# A minibinder against a Lachnospiraceae redox protein

The surface covered by this binder was a patchwork of loops and helices, with exposed hydrophobic side chains lying among charged ones. It belonged to a probable redox protein of the C_GCAxxG_C_C family, from Lachnospiraceae. All structures here were modeled, so every effect on binding is a prediction, not a measurement.

Target sequence: MDRREQAVVFKHNGYNCCQAVIKAYSDITGMNDELVRNLGSSFGGGMGCLEGTCGALVGAGIVAGCANTITPKTPANGKKLLSAFSQSCGDTICKNLKGIETGTILCSCDDCVRNAVDALEKEFFEK

Starting minibinder, 93 residues: GKEKLEKRAEKLFKKFKKKAYEAKGLKYDPKEADNYYQPDIDEAFLIAFKRFKRLSENKMAKFLDKLEEKFDKEIPGLTSDEMVEEFNKLMKQ

The two are predicted to dock like this:
């Protein structure tokens, strides 16, 4: 099961980056589709204005908060995800990732989704 | 000035976003834009508009002319990353 590519497929089929990452882990978290869509709705496109944290990274944080096997539930989990994501993508803020001010894209939307899943797998699921 | 070019951009983006929705078999009413969100479409157009606003006035005009020429006929059903790439190509002259 390649969750990275599953999340990308969701992203191409009507889910924003945040929703796509959460959806890809719905088997582990037990979330139904309505909850996935609602939880992630505000985090697409850097909170709709590109100024926010990448939605894929936010989605990874939500997964870590909702997966029963990831304990304890503290911001340390978010710090691990943010560090891994930042190393792979080059930044965490949507507008910076998309090169709004620089003209240089650091990380495509699909790769942001893949890298958020990779961060979850590296930090919490793989050995 | 830039205000007129930004208003032209708003009109063209609304027009072409509607075409992009229709290319995916979806309906879109620009008068109720806040009620619609398709990530592959809306994210790309948001990025494009933010990049557009940082262009010089001359580059704004050139981009809008090229955008209209390219998308007046048909907008293909692209992913958000592919659409962003198309917009970036048009902005680079």
């Amino acid at each position: 099961m390649d969750r990275r590519e599953q999340a990308v497929v969701f992203k191409h089929n009507g889910y924003n980056c945040c929703q796509a990452v959460i959806k890809a882990y719905s088997d582990i978290t037990g979330m139904n589709d309505e909850l996935v869509r609602n939880l992630g709705s505000s985090f697409g496109g850097g909170m709709g204005c590109l100024e926010g944290t990448c939605g894929a990274l936010v989605g990874a944080g939500i997964v870590a908060g909702c997966a029963n096997t990831i304990t304890p539930k503290t911001p340390a989990n978010g710090k691990k995800l943010l560090s891994a994501f930042s190393q792979s993508c080059g930044d965490t803020i949507c507008k910076n990732l998309k090169g709004i001010e620089t003209g240089t894209i650091l990380c495509s939307c699909d790769d942001c989704v893949r890298n958020a899943v990779d961060a979850l797998e590296k930090e919490f699921f793989e050995k | 000035g830039k205000e007129k070019l930004e208003k032209r951009a708003e009109k063209l983006f609304k027009k072409f976003k509607k075409k992009a929705y229709e290319a995916k078999g979806l309906k879109y009413d620009p008068k109720e834009a806040d009620n619609y969100y398709q990530p592959d479409i809306d994210e790309a157009f948001l990025i494009a508009f933010k990049r557009f606003k940082r262009l010089s006035e001359n580059k704004m005009a050139k981009f809008l002319d090229k955008l209209e020429e390219k998308f007046d006929k048909e907008i293909p059903g692209l992913t958000s990353d592919e659409m962003v790439e198309e917009f970036n190509k048009l902005m680079k002259q």

The binder's third helix laid Leu46, Ile47, Lys50, Arg51 and Arg54 across the target loops carrying Leu50 and Ile100. Nearby, binder Glu43 and Ser80 engaged target Lys11, while binder Asp81 met the backbone of target Cys109 and Asp110. Each candidate was made by substitution in the running best binder.

## Ile47Phe/Arg51Asn

With Ile47Phe/Arg51Asn, predicted affinity was far lower than at the start. Binder Ile47 had rested against target Leu50 and Lys98, and binder Arg51 against target Ile100. The candidate could not be placed reliably on the target, and the effects of the bulkier ring and the shorter amide could not be separated.

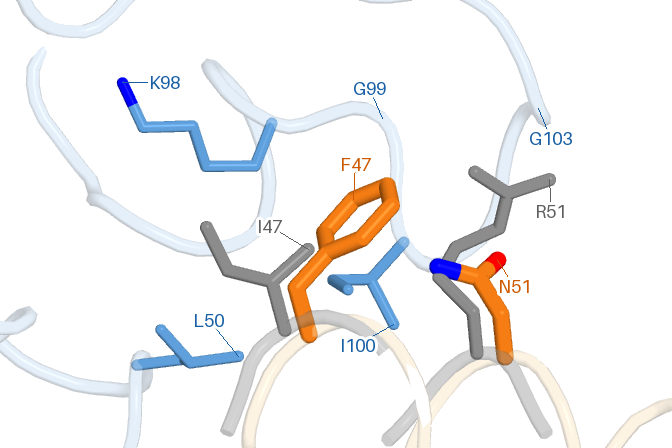
Ile47Phe/Arg51Asn near target Leu50, Lys98 and Ile100, with old side chains gray, new ones orange and target residues blue. In every panel, a dashed line is a polar contact in that particular model; the text follows the consensus of the predictions, so the two can differ.

## Leu46Ile/Arg51Lys

Leu46Ile/Arg51Lys was predicted to be severely damaging. Binder Leu46 had covered target Cys49 and Leu50, with binder Arg51 on target Ile100, but now no convincing complex emerged. Preserving hydrophobicity and charge was apparently not enough.

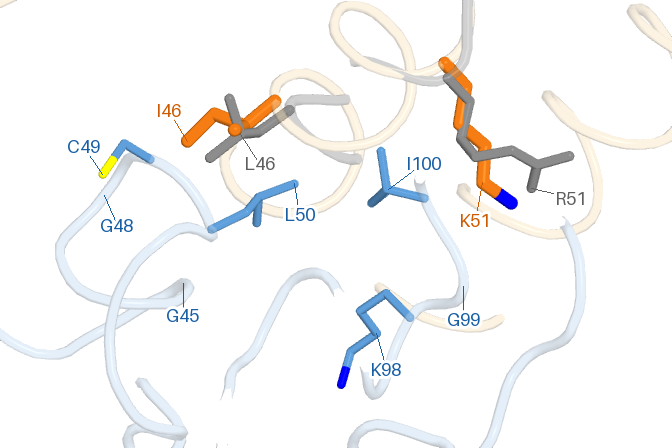
Leu46Ile/Arg51Lys beside target Cys49, Leu50 and Ile100.

## Arg54Tyr

Arg54Tyr, farther along the third helix, gave higher predicted affinity. The tyrosine lay against target Ile100 and Glu101, just as the arginine had. Its flat ring may have offered the isoleucine a better surface than a flexible, charged chain. This candidate became the running best.

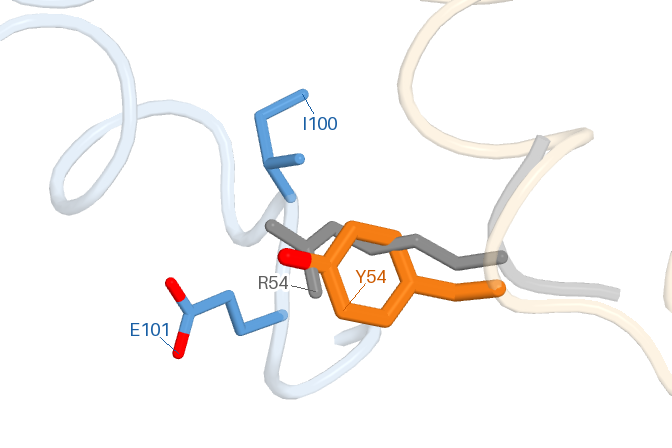
Arg54Tyr with target Ile100 and Glu101.

## Lys50His/Ser80Phe

Predicted affinity was much lower after Lys50His/Ser80Phe. Binder Lys50 had spanned target Leu50 and Ile100, and binder Ser80, in the fifth helix, had hydrogen-bonded to target Lys11. Phenylalanine lacked the hydroxyl for that bond, but the new arrangement was too uncertain to read, and either substitution could have been responsible.

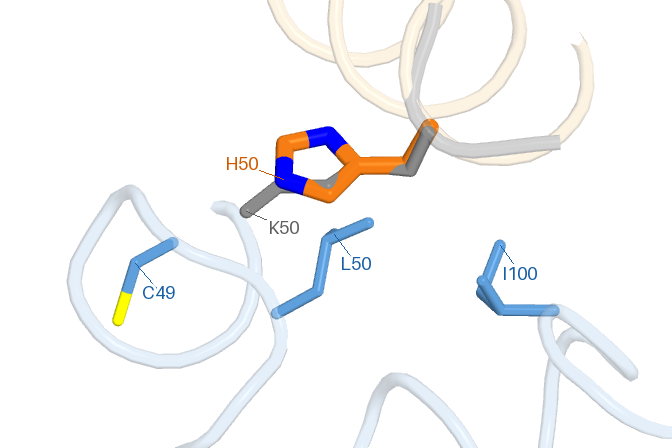
Lys50His beside target Cys49, Leu50 and Ile100.

## Asp81Glu

Asp81Glu, one extra methylene in the fifth helix, was predicted to be strongly damaging. The aspartate had nestled against target Ser108 and Cys109 and hydrogen-bonded to the backbone of Cys109 and Asp110. Glutamate lost those contacts while lying against the like-charged target Asp110, and the bond from binder Ser80 to target Lys11 vanished too. The site seemed to need the shorter reach.

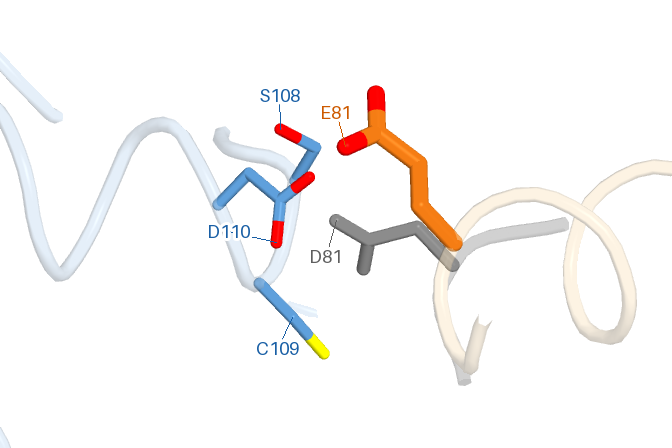
Asp81Glu with target Ser108, Cys109 and Asp110.

## Tyr37Trp

In a binder loop, Tyr37Trp left predicted affinity essentially unchanged. Tyrosine had grazed target Asn16, Gly44 and Gly45, whereas tryptophan settled onto Gly45. Binder Ser80 lost its bond to target Lys11, perhaps offsetting that gain. The substitution was not kept.

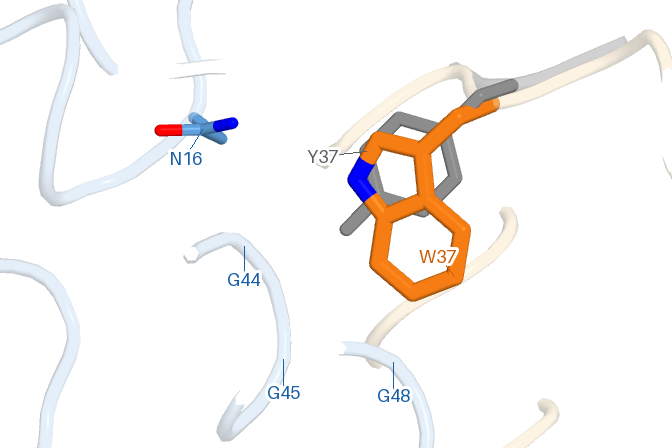
Tyr37Trp near target Asn16, Gly44 and Gly45.

## Leu46Tyr

Leu46Tyr lowered predicted affinity. Both side chains contacted target Cys49 and Leu50, so the contacts alone did not explain the loss. Possibly the larger, more polar ring fitted less comfortably than leucine.

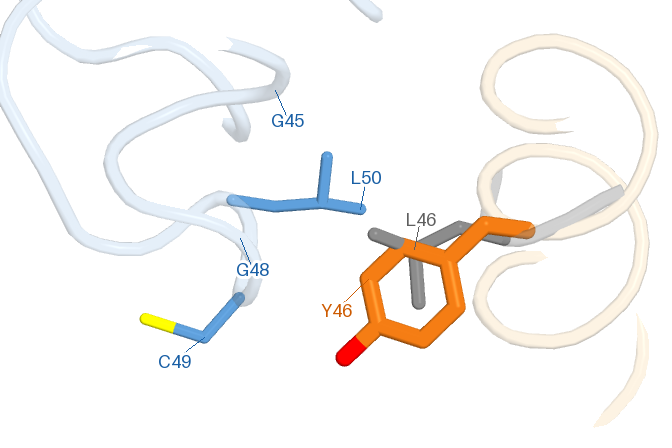
Leu46Tyr beside target Gly48, Cys49 and Leu50.

## Arg51Ile/Val84Met

The candidate carrying Arg51Ile/Val84Met had far lower predicted affinity. Yet binder Ile51 still met target Ile100, the methionine in the fifth helix lay against target Ile105 where valine had only brushed it, and binder Leu46 gained contact with target Gly48. Nothing in those contacts accounted for the drop.

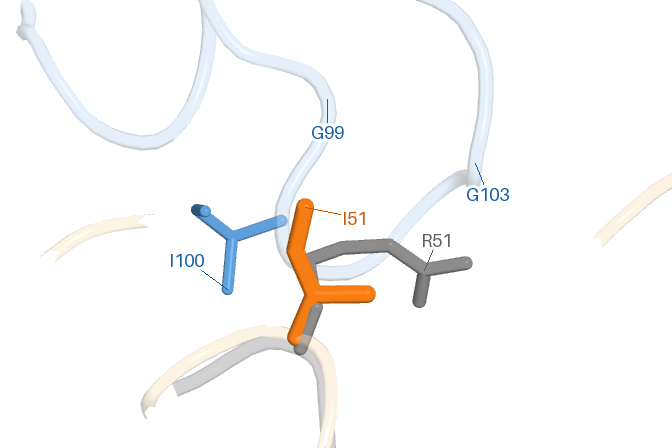
Arg51Ile near target Gly99, Ile100 and Gly103.

## Arg51Lys

On its own, Arg51Lys was predicted to be damaging, though less so than when paired with Leu46Ile. Lysine kept both the positive charge and the contact with target Ile100. This suggested that arginine's broad guanidinium group supplied something more, perhaps shape or hydrogen-bonding capacity.

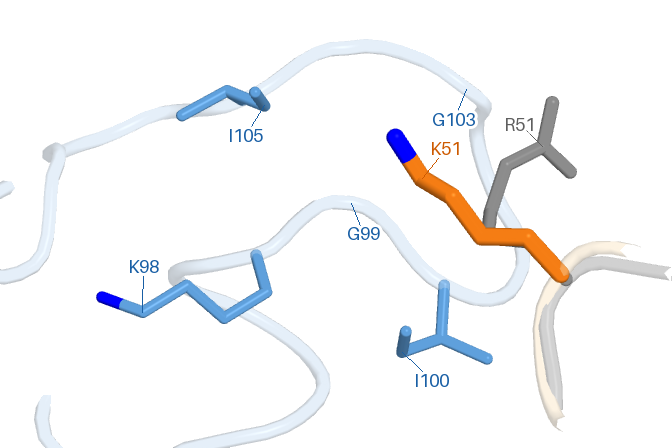
Arg51Lys among target Lys98, Ile100, Gly103 and Ile105.

## Glu43Pro

Glu43Pro brought lower predicted affinity. In the running best, the glutamate only skimmed target Lys11, Asn16, Cys17, Gly45 and Cys109; proline made no lasting contact. Binder Tyr37, Asp40 and Ile47 gained contacts with target Gly44, His12 and Ile100, respectively, while binder Ser80 lost target Lys11 and binder Asp81 lost target Ser108. Proline may have distorted the third helix and shifted the interface.

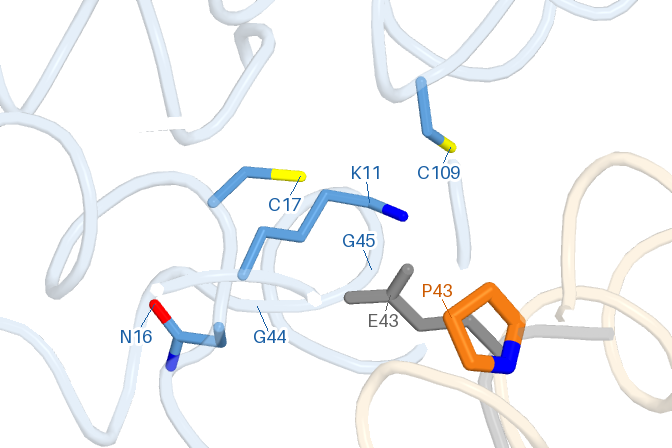
Glu43Pro near target Lys11, Asn16, Gly45 and Cys109.

## Arg51Ala/Tyr54Asp

Arg51Ala/Tyr54Asp was predicted to be highly damaging. Both outgoing side chains had leaned on target Ile100, and without them the binder found no dependable position. Lost packing was a plausible cause, as was placing an acid near target Glu101.

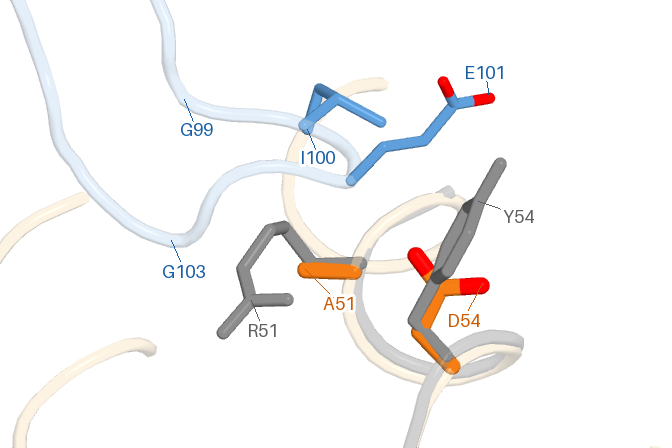
Arg51Ala/Tyr54Asp with target Ile100 and Glu101.

## Leu46Phe/Tyr54Gln

For Leu46Phe/Tyr54Gln, predicted affinity was lower. Phenylalanine traded leucine's packing against target Cys49 and Leu50 for glancing contact with Gly48 and Leu50. Glutamine scarcely reached target Ile100 and lost Glu101. Both sites loosened, so either could have contributed.

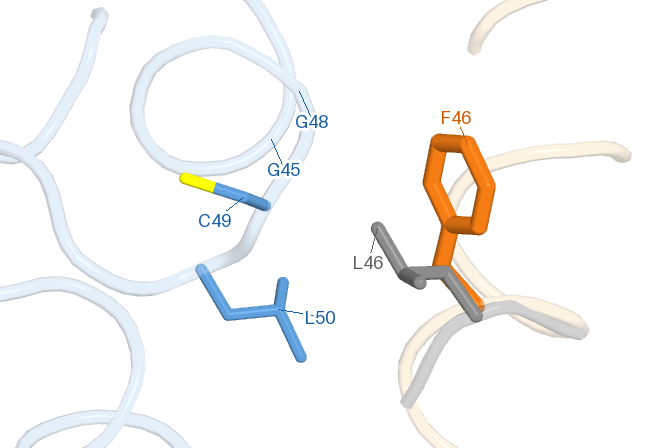
Leu46Phe beside target Gly48, Cys49 and Leu50.

## Ser80Ala

Removing a hydroxyl through Ser80Ala was predicted to be damaging. Serine had hydrogen-bonded to target Lys11, while alanine had no persistent partner. That bond was probably useful, although the Tyr37Trp candidate had lost it without a net cost.

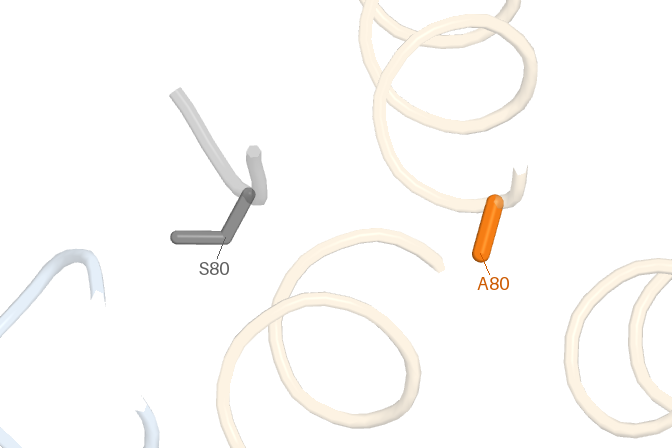
Ser80Ala, with the old binder laid onto the new pose and no target residue near enough to draw.

## Glu43Asn

Glu43Asn was predicted to be tolerated, with no clear gain. Light contacts with target Gly45 and Cys109 remained, those with Lys11, Asn16 and Cys17 faded, and one with target Leu50 appeared. The negative charge seemed dispensable, but the running best retained glutamate.

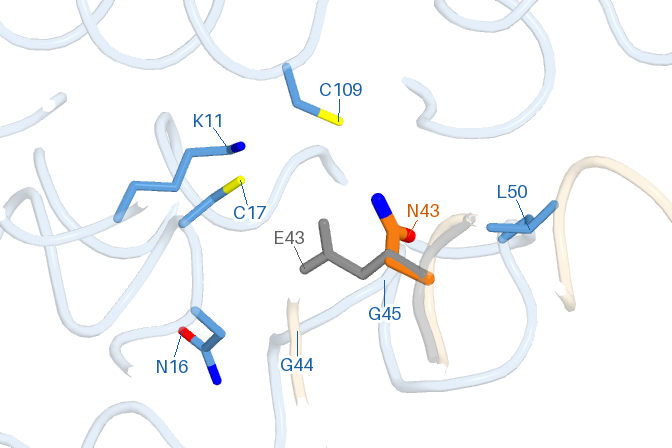
Glu43Asn among target Lys11, Gly45, Leu50 and Cys109.

## Glu43Asn/Lys50Pro

Combining substitutions as Glu43Asn/Lys50Pro made predicted affinity far lower. Binder Lys50 had lain across target Leu50 and Ile100; this candidate yielded no trustworthy complex. Because Glu43Asn alone had been tolerated, proline was the likely cause, presumably by disrupting the third helix.

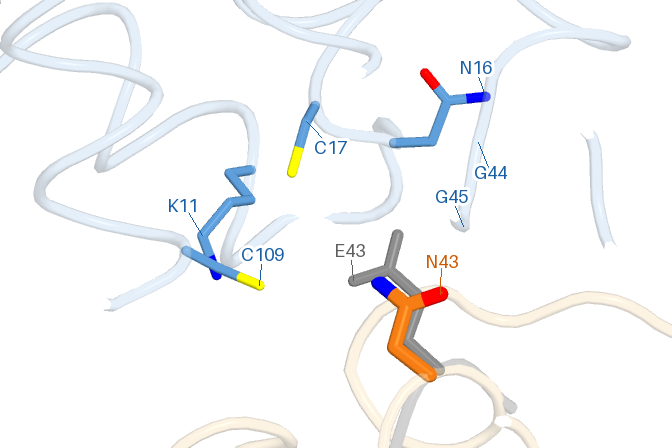
Glu43Asn near target Lys11, Asn16, Gly45 and Cys109.

## Lys50Glu/Asn88Tyr

Lys50Glu/Asn88Tyr was predicted to be advantageous. Despite the reversed charge, binder Glu50 kept lysine's contacts with target Leu50 and Ile100. In the fifth helix, Asn88 had hardly reached target Ile105, whereas tyrosine covered target Gly103 and Ile105 and hydrogen-bonded to the backbone of target Lys98. Binder Leu46 also gained contact with target Gly48, and binder Arg51 a hydrogen bond to the backbone of target Glu101. The tyrosine offered a tempting explanation, but neither substitution was tested alone. Both entered the running best.

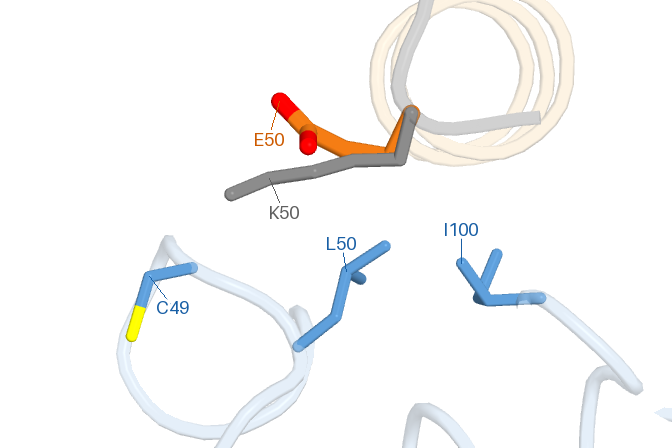
Lys50Glu beside target Cys49, Leu50 and Ile100.

## Lys50Glu/Arg54Tyr/Asn88Tyr in the whole complex

The best design overall carried Lys50Glu/Arg54Tyr/Asn88Tyr. Its predicted affinity was far higher than the starting design's, and its interface was modeled with confidence.

Final sequence: GKEKLEKRAEKLFKKFKKKAYEAKGLKYDPKEADNYYQPDIDEAFLIAFERFKYLSENKMAKFLDKLEEKFDKEIPGLTSDEMVEEFYKLMKQ

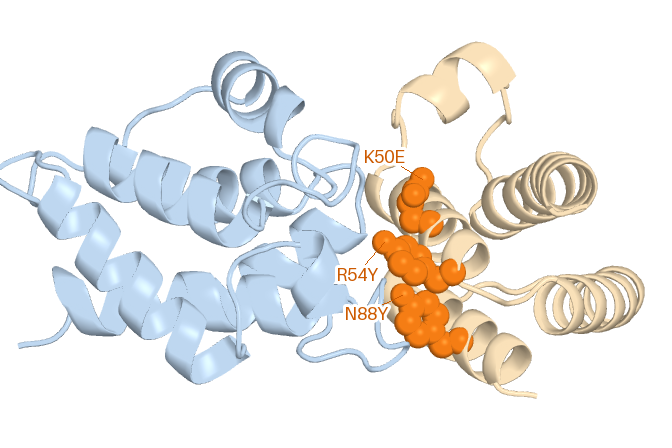
The whole final complex, with the target pale blue, the binder pale orange and the Lys50Glu/Arg54Tyr/Asn88Tyr side chains as orange spheres.

## What this target wanted from a binder

The predictions favored an intact helix covering target Leu50 and Ile100, with binder Leu46 and Ile47 supplying aliphatic packing, Arg51 combining packing with backbone hydrogen bonds, and Tyr54 presenting an aromatic face. Binder position 50 made its contacts with a long side chain of either charge. Alongside Glu50, binder Tyr88 extended the interface over target Gly103 and Ile105.

On the polar side, the predictions favored short hydrogen-bonding residues: binder Ser80 for target Lys11, and binder Asp81 for the backbone of target Cys109 and Asp110. Binder positions 37 and 43 allowed some latitude. The binder changes to avoid were proline in the third helix, aromatic rings at 46, replacement of Arg51, loss of the hydroxyl at 80 and a longer acid at 81. Even substitutions that preserved charge could lower predicted affinity, suggesting that this surface was particular about length and shape.